The target is the S-adenosylmethionine decarboxylase proenzyme from a Chloroflexota bacterium.

Target sequence: MHLIIDGYHADSKKISDKSVVYDFLNKHPKEIEMTKLIEPQVYVYRGEKKQDWGISGFVLIAESHISVHTFPDRGYINIDIFSCKNFDITKSEKQVKKIFNINQIKSVVIDRGIDFEDPEEMMREMSNSRTNLSAQVMSNKEKKSGYTND

Starting binder, a nanobody with residues counted straight along the chain: QVQLVESGGGLVQAGGSLRLSCAASGRTFGILYMGWFRQAPGKEREFVAAIIILTGSTYYADSVKGRFTISRDNAKNTVYLQMNSLKPEDTAVYYCAALAPERRGGRPSSLLYWGQGTQVTVSS

Every structure here is modelled, and every effect on binding comes from a computed interface score, not from an experiment.

Consider tyrosine 59 to methionine, which is predicted to worsen binding. Tyr59 sits in the binder's CDR2, where it packs against the target's Ile38 and Glu39 and hydrogen-bonds to the target's Gln41. The model finds no reliable placement for Met59. Methionine has neither the ring nor the hydroxyl, which probably explains the loss. The starting design remains the current lead.

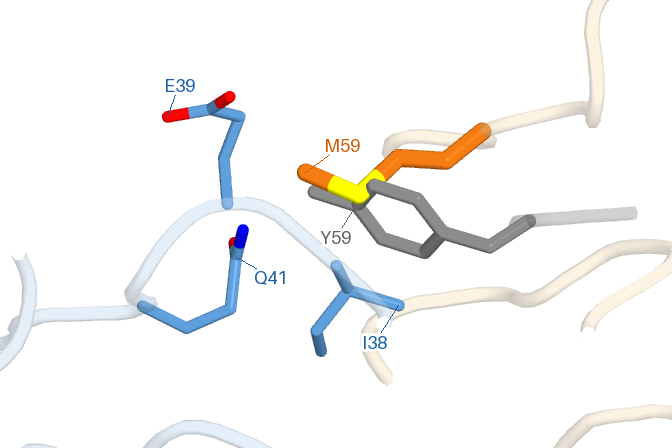
Tyrosine 59 to methionine, with the old side chain in gray, the new one in orange and the target's Ile38, Glu39 and Gln41 in blue. Only one of the repeated predictions is pictured each time, with dashes for its possible hydrogen bonds; the text follows the consensus of the predictions, so the two can differ.

Applied to this binder, serine 110 to threonine together with leucine 112 to isoleucine is predicted to be beneficial for binding the target. Both residues are in CDR3. Ser110 offers the target's His65 a backbone hydrogen bond. Thr110 keeps it, adds another to the target's Asp80, and brings its side chain into contact with the target's His65 and Ser67. Leu112 only grazes the target, while Ile112 rests against its Ser64. The binder also shifts, and its Phe37 gains the target's Ala62. The new polar contacts are a plausible reason, but the two substitutions aren't tested apart. This mutant becomes the current lead.

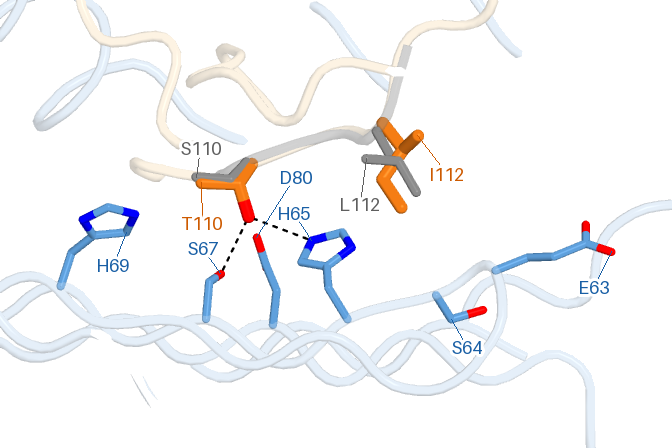
Serine 110 to threonine and leucine 112 to isoleucine, near the target's Glu63, Ser64, His65, Ser67, His69 and Asp80.

As a result of tyrosine 33 to phenylalanine, tyrosine 59 to leucine and threonine 110 to valine, predicted affinity decreases sharply. In the current lead, Tyr33 in CDR1 packs on the target's Phe58 and Leu60, Tyr59 holds Ile38 and Gln41, and Thr110 bonds to His65, Ser67 and Asp80. None of the three replacements can be placed with any certainty, so the contacts can't say which one does the damage. The lead is unchanged.

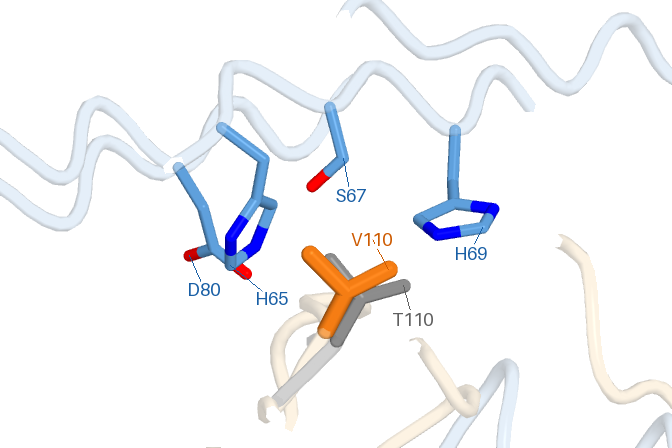
Threonine 110 to valine, with the mutant laid onto the earlier design's pose, beside the target's His65, Ser67, His69 and Asp80.

Following leucine 32 to methionine, tyrosine 33 to phenylalanine and glycine 105 to lysine, predicted binding to the target is enhanced. In CDR1, Met32 packs on the target's Phe58 just as Leu32 did, and Phe33 keeps Tyr33's contacts with Phe58 and Leu60. In CDR3, neither Gly105 nor Lys105 makes a steady contact. The pose moves, and the binder's Phe37 lets go of the target's Ala62. These contacts don't account for the gain, and no single substitution can claim it. All three are carried forward in the new lead.

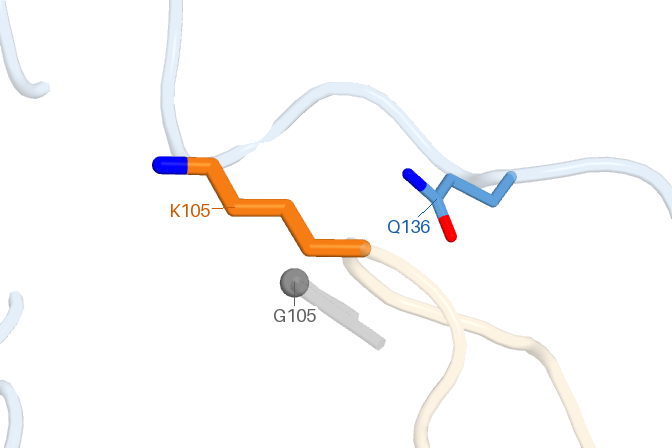
Glycine 105 to lysine, with the old binder laid onto the new pose, near the target's Gln136.

Variant leucine 111 to phenylalanine -> predicted affinity loss. In the current lead, this CDR3 leucine lightly touches the target's His65 and Phe82. Phe111 has no steady contact with the target, and the pose shifts. Perhaps the bulkier ring has no room where leucine fits. The substitution is dropped.

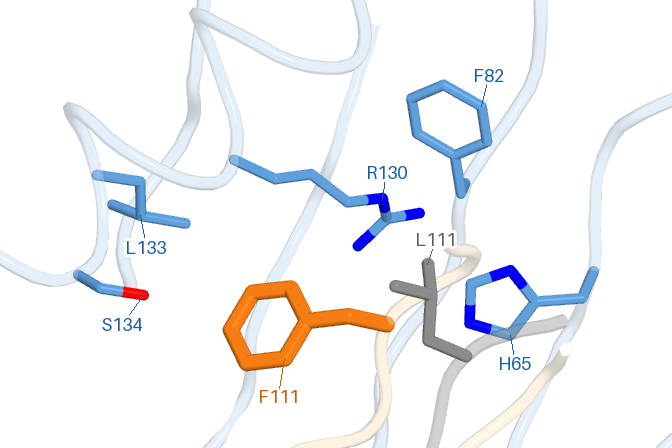
Leucine 111 to phenylalanine, with the target's His65, Phe82, Arg130, Leu133 and Ser134.

With isoleucine 112 to threonine installed, the binder is expected to prove an inferior binder. Ile112, near the end of CDR3, packs on the target's Ser64 and His65. Thr112 makes only glancing contact with Glu63 and His65, and the pose shifts. Threonine is smaller and more polar, so it likely offers less greasy surface to pack with. Ile112 stays in the lead.

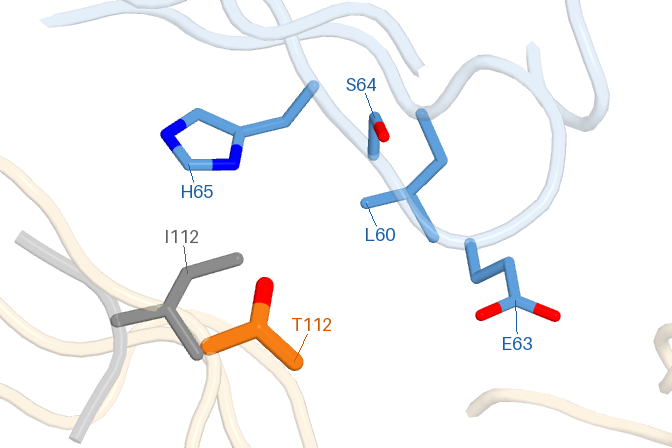
Isoleucine 112 to threonine, near the target's Leu60, Glu63, Ser64 and His65.

Consider threonine 110 to valine, this time alone, which is predicted to worsen binding severely. Val110 keeps the backbone hydrogen bonds to the target's His65 and Asp80 and packs on His65. What disappears is the side chain's hydrogen bond to Ser67, along with the packing there. Valine is close to threonine in size but has no hydroxyl, so the missing polar group is the likely culprit. The lead keeps Thr110.

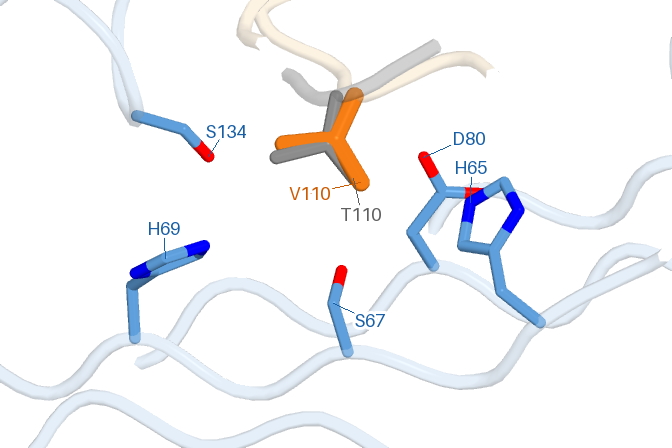
Threonine 110 to valine, with the old binder laid onto the new pose, beside the target's His65, Ser67, His69, Asp80 and Ser134.

Applied to this binder, arginine 107 to aspartate is predicted to be strongly detrimental to binding the target. Arg107, in CDR3, forms a salt bridge with the target's Asp6. Asp107 can't, and merely brushes Thr131 and Ser134. As the pose shifts, the binder's Ser109 loses its hydrogen bond to Asp80 and Thr110 its packing on Ser67. Swapping a positive charge for a negative one beside an acidic residue is a likely cause. The lead stands.

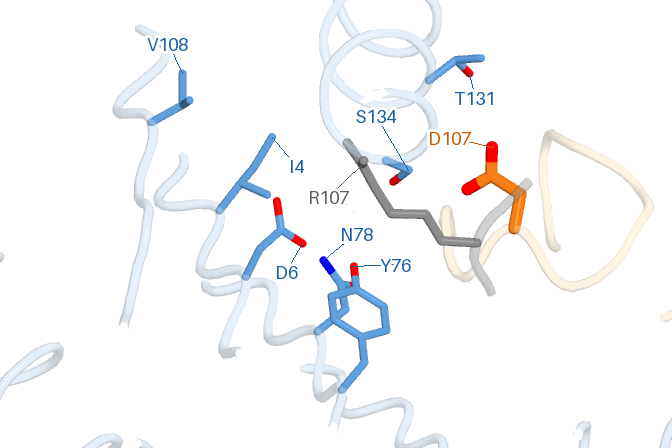
Arginine 107 to aspartate, with the target's Ile4, Asp6, Tyr76, Asn78, Val108, Thr131 and Ser134.

As a result of proline 108 to leucine, predicted affinity increases. Pro108, also in CDR3, packs only on the target's Tyr76. Leu108 instead reaches His69, Phe71, Asn78, Ser127 and Arg130, and its backbone hydrogen-bonds to Asn78 and Ser127. The broader packing and new backbone bonds plausibly drive the gain, and here a single substitution earns it. Leu108 joins the current lead.

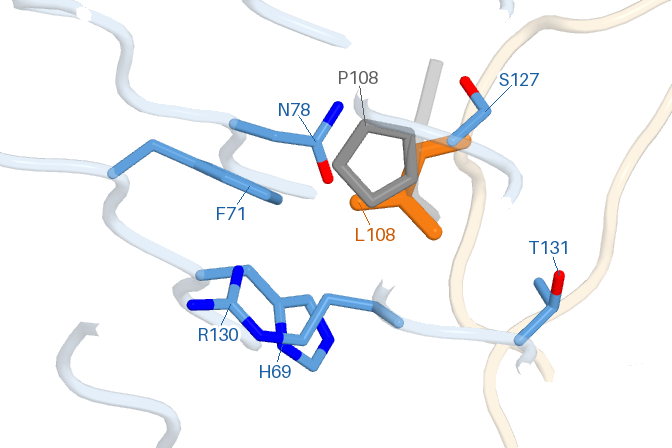
Proline 108 to leucine, with the old binder laid onto the new pose, near the target's His69, Phe71, Asn78, Ser127, Arg130 and Thr131.

Following arginine 27 to serine, threonine 28 to aspartate and arginine 107 to histidine, predicted binding to the target is reduced. In CDR1, Arg27 touches nothing steadily and Thr28 only skims the target's Met138; their replacements make no steady contact. Arg107 has its salt bridge with Asp6 and packs on the target's Phe116 and Pro119, whereas His107 packs only on Val108. The pose shifts, and the binder's Arg104 loses Phe116. The lost salt bridge is a reasonable suspect, though the three changes come together. None is kept.

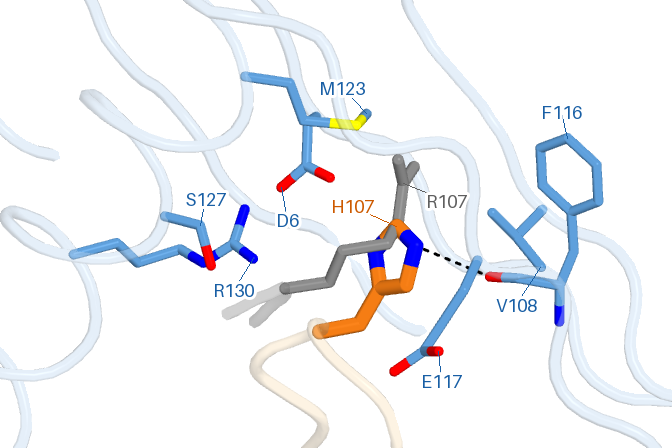
Arginine 107 to histidine, with the target's Asp6, Val108, Phe116, Glu117, Met123, Ser127 and Arg130.

Variant tyrosine 59 to isoleucine -> predicted affinity loss. In the current lead, Tyr59 packs on the target's Ile38 and Glu39 and hydrogen-bonds to Glu39 and Gln41. Ile59 retains only the packing on Ile38. An aliphatic side chain can't replace the hydrogen bonds, which probably matters here. Tyr59 remains.

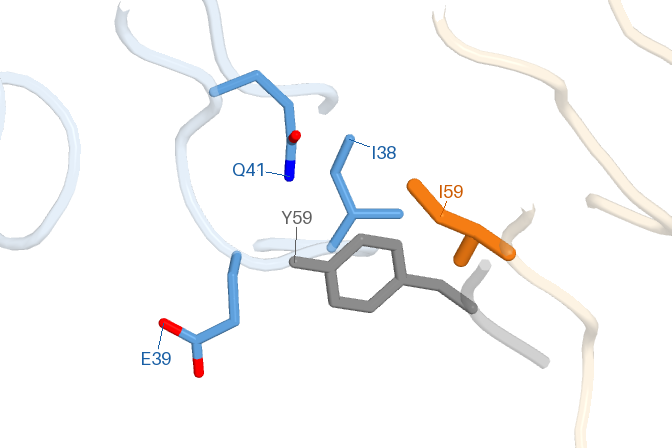
Tyrosine 59 to isoleucine, beside the target's Ile38, Glu39 and Gln41.

With threonine 55 to valine and threonine 110 to asparagine installed, the binder is expected to prove a far inferior binder. In CDR2, Val55 packs on the target's Tyr43, which Thr55 only grazed. Asn110 keeps the backbone bonds to His65 and Asp80, and its side chain bonds to Ser67, His69 and Asp80. Elsewhere, the binder's Arg45 loses its salt bridge with Glu63, and Leu108 its packing on Asn78. Those losses may contribute, but the local contacts look healthy and don't explain so large a drop. The lead is unchanged.

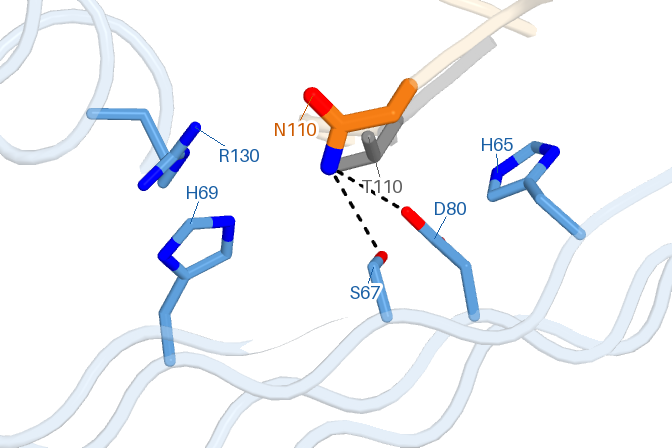
Threonine 110 to asparagine, with the target's His65, Ser67, His69, Asp80 and Arg130.

Consider arginine 103 to threonine, which is predicted to leave binding about the same. Arg103, in CDR3, packs on the target's Ser127 and Asn128 and hydrogen-bonds to Asn128. Thr103 makes no steady contact. Those arginine contacts therefore seem to add little overall. With no gain to bank, the lead keeps Arg103.

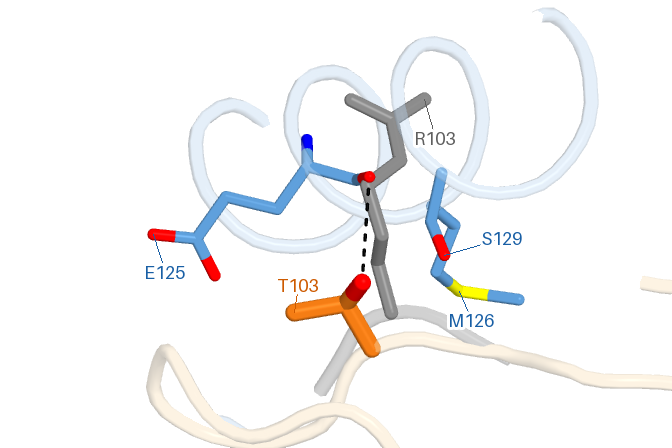
Arginine 103 to threonine, with the old binder laid onto the new pose, near the target's Glu125, Met126 and Ser129.

Applied to this binder, the trio of glycine 30 to alanine, tyrosine 59 to valine and threonine 110 to aspartate is predicted to be strongly detrimental to binding the target. Gly30 in CDR1 barely meets the target's Tyr147, and Ala30 doesn't meet it steadily. Val59 keeps Ile38 but loses Glu39 and Gln41. Asp110 still bonds to His65, Ser67, His69 and Asp80, yet puts a negative charge close to Asp80's own. That repulsion and the loss of Tyr59 may both hurt; their shares can't be separated. The lead stands.

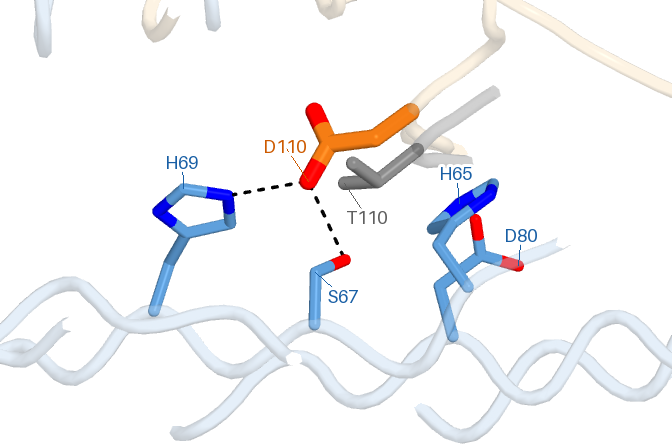
Threonine 110 to aspartate, near the target's His65, Ser67, His69 and Asp80.

As a result of leucine 108 to proline and isoleucine 112 to leucine, predicted affinity decreases sharply. Pro108 swaps Leu108's firm packing and backbone hydrogen bonds for light touches on the target, including Asn78 and Ser127. Leu112 still packs on Ser64 but no longer on His65. The lost contacts at 108 are the likelier source, though the pair is tested only together. Both substitutions are rejected.

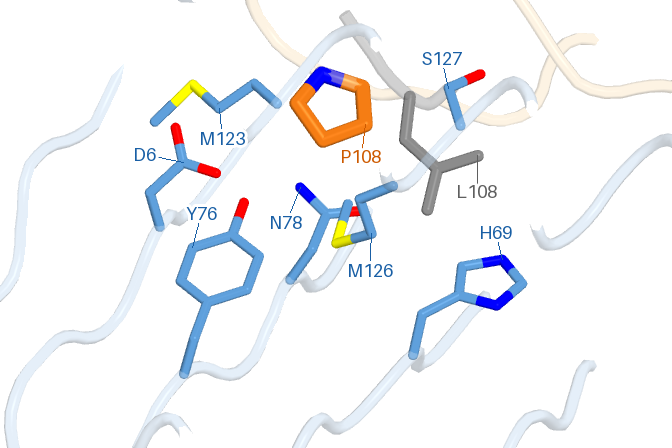
Leucine 108 to proline, with the target's Asp6, His69, Tyr76, Asn78, Met123, Met126 and Ser127.

Following serine 109 to arginine, predicted binding to the target is essentially unaltered. Ser109, in CDR3, hydrogen-bonds to the target's Asp80. Arg109 gives that up and packs on Ile4 instead, while the binder's Arg104 loses Phe116 and its Arg103 ends up near the target's like-charged Arg124. The new packing may offset the losses. The lead keeps Ser109.

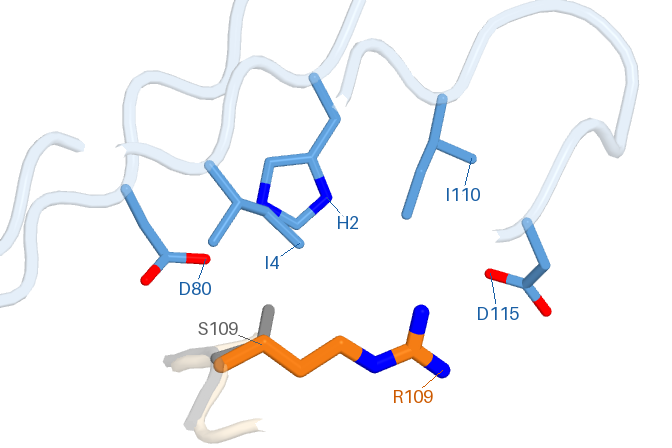
Serine 109 to arginine, with the target's His2, Ile4, Asp80, Ile110 and Asp115.

The best design is therefore the lead that took on leucine 108. It differs from the start by Met32, Phe33, Lys105, Leu108, Thr110 and Ile112, and is predicted to bind far better.

Final binder: QVQLVESGGGLVQAGGSLRLSCAASGRTFGIMFMGWFRQAPGKEREFVAAIIILTGSTYYADSVKGRFTISRDNAKNTVYLQMNSLKPEDTAVYYCAALAPERRKGRLSTLIYWGQGTQVTVSS

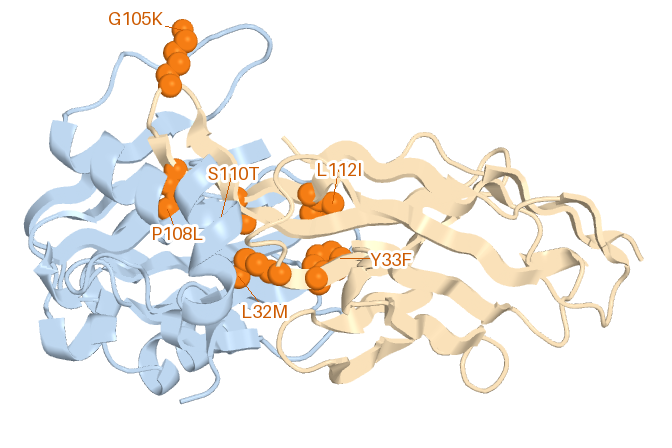
The whole final complex, with the target in pale blue, the binder in pale orange and the side chains that differ from the start as orange spheres.

What does this target want from a binder? The predictions favor a CDR3 that carries much of the interface. Position 110 wants threonine: valine alone costs a great deal, and asparagine and aspartate appear only in mutants that fare far worse, though alongside other changes. Position 107 wants a positive charge facing the target's Asp6; aspartate is heavily penalized, and histidine does poorly in company. Position 108 wants leucine, which packs broadly where proline can't. Position 112 favors isoleucine over the more polar threonine, and 111 favors leucine over bulky phenylalanine.

In CDR2, position 59 wants tyrosine, which both packs and hydrogen-bonds; methionine and isoleucine each fall short alone. In CDR1, Met32 and Phe33 suit the greasy patch around the target's Phe58, but they arrived together with Lys105, so their separate worth is unknown. Lys105 does form a salt bridge with the target's Asp115 in the final model. Positions 103 and 109 look more forgiving, at least toward the one substitution tried at each. Above all, avoid negative charge near the target's Asp6 and Asp80, and avoid giving up side chains that pack and hydrogen-bond at once.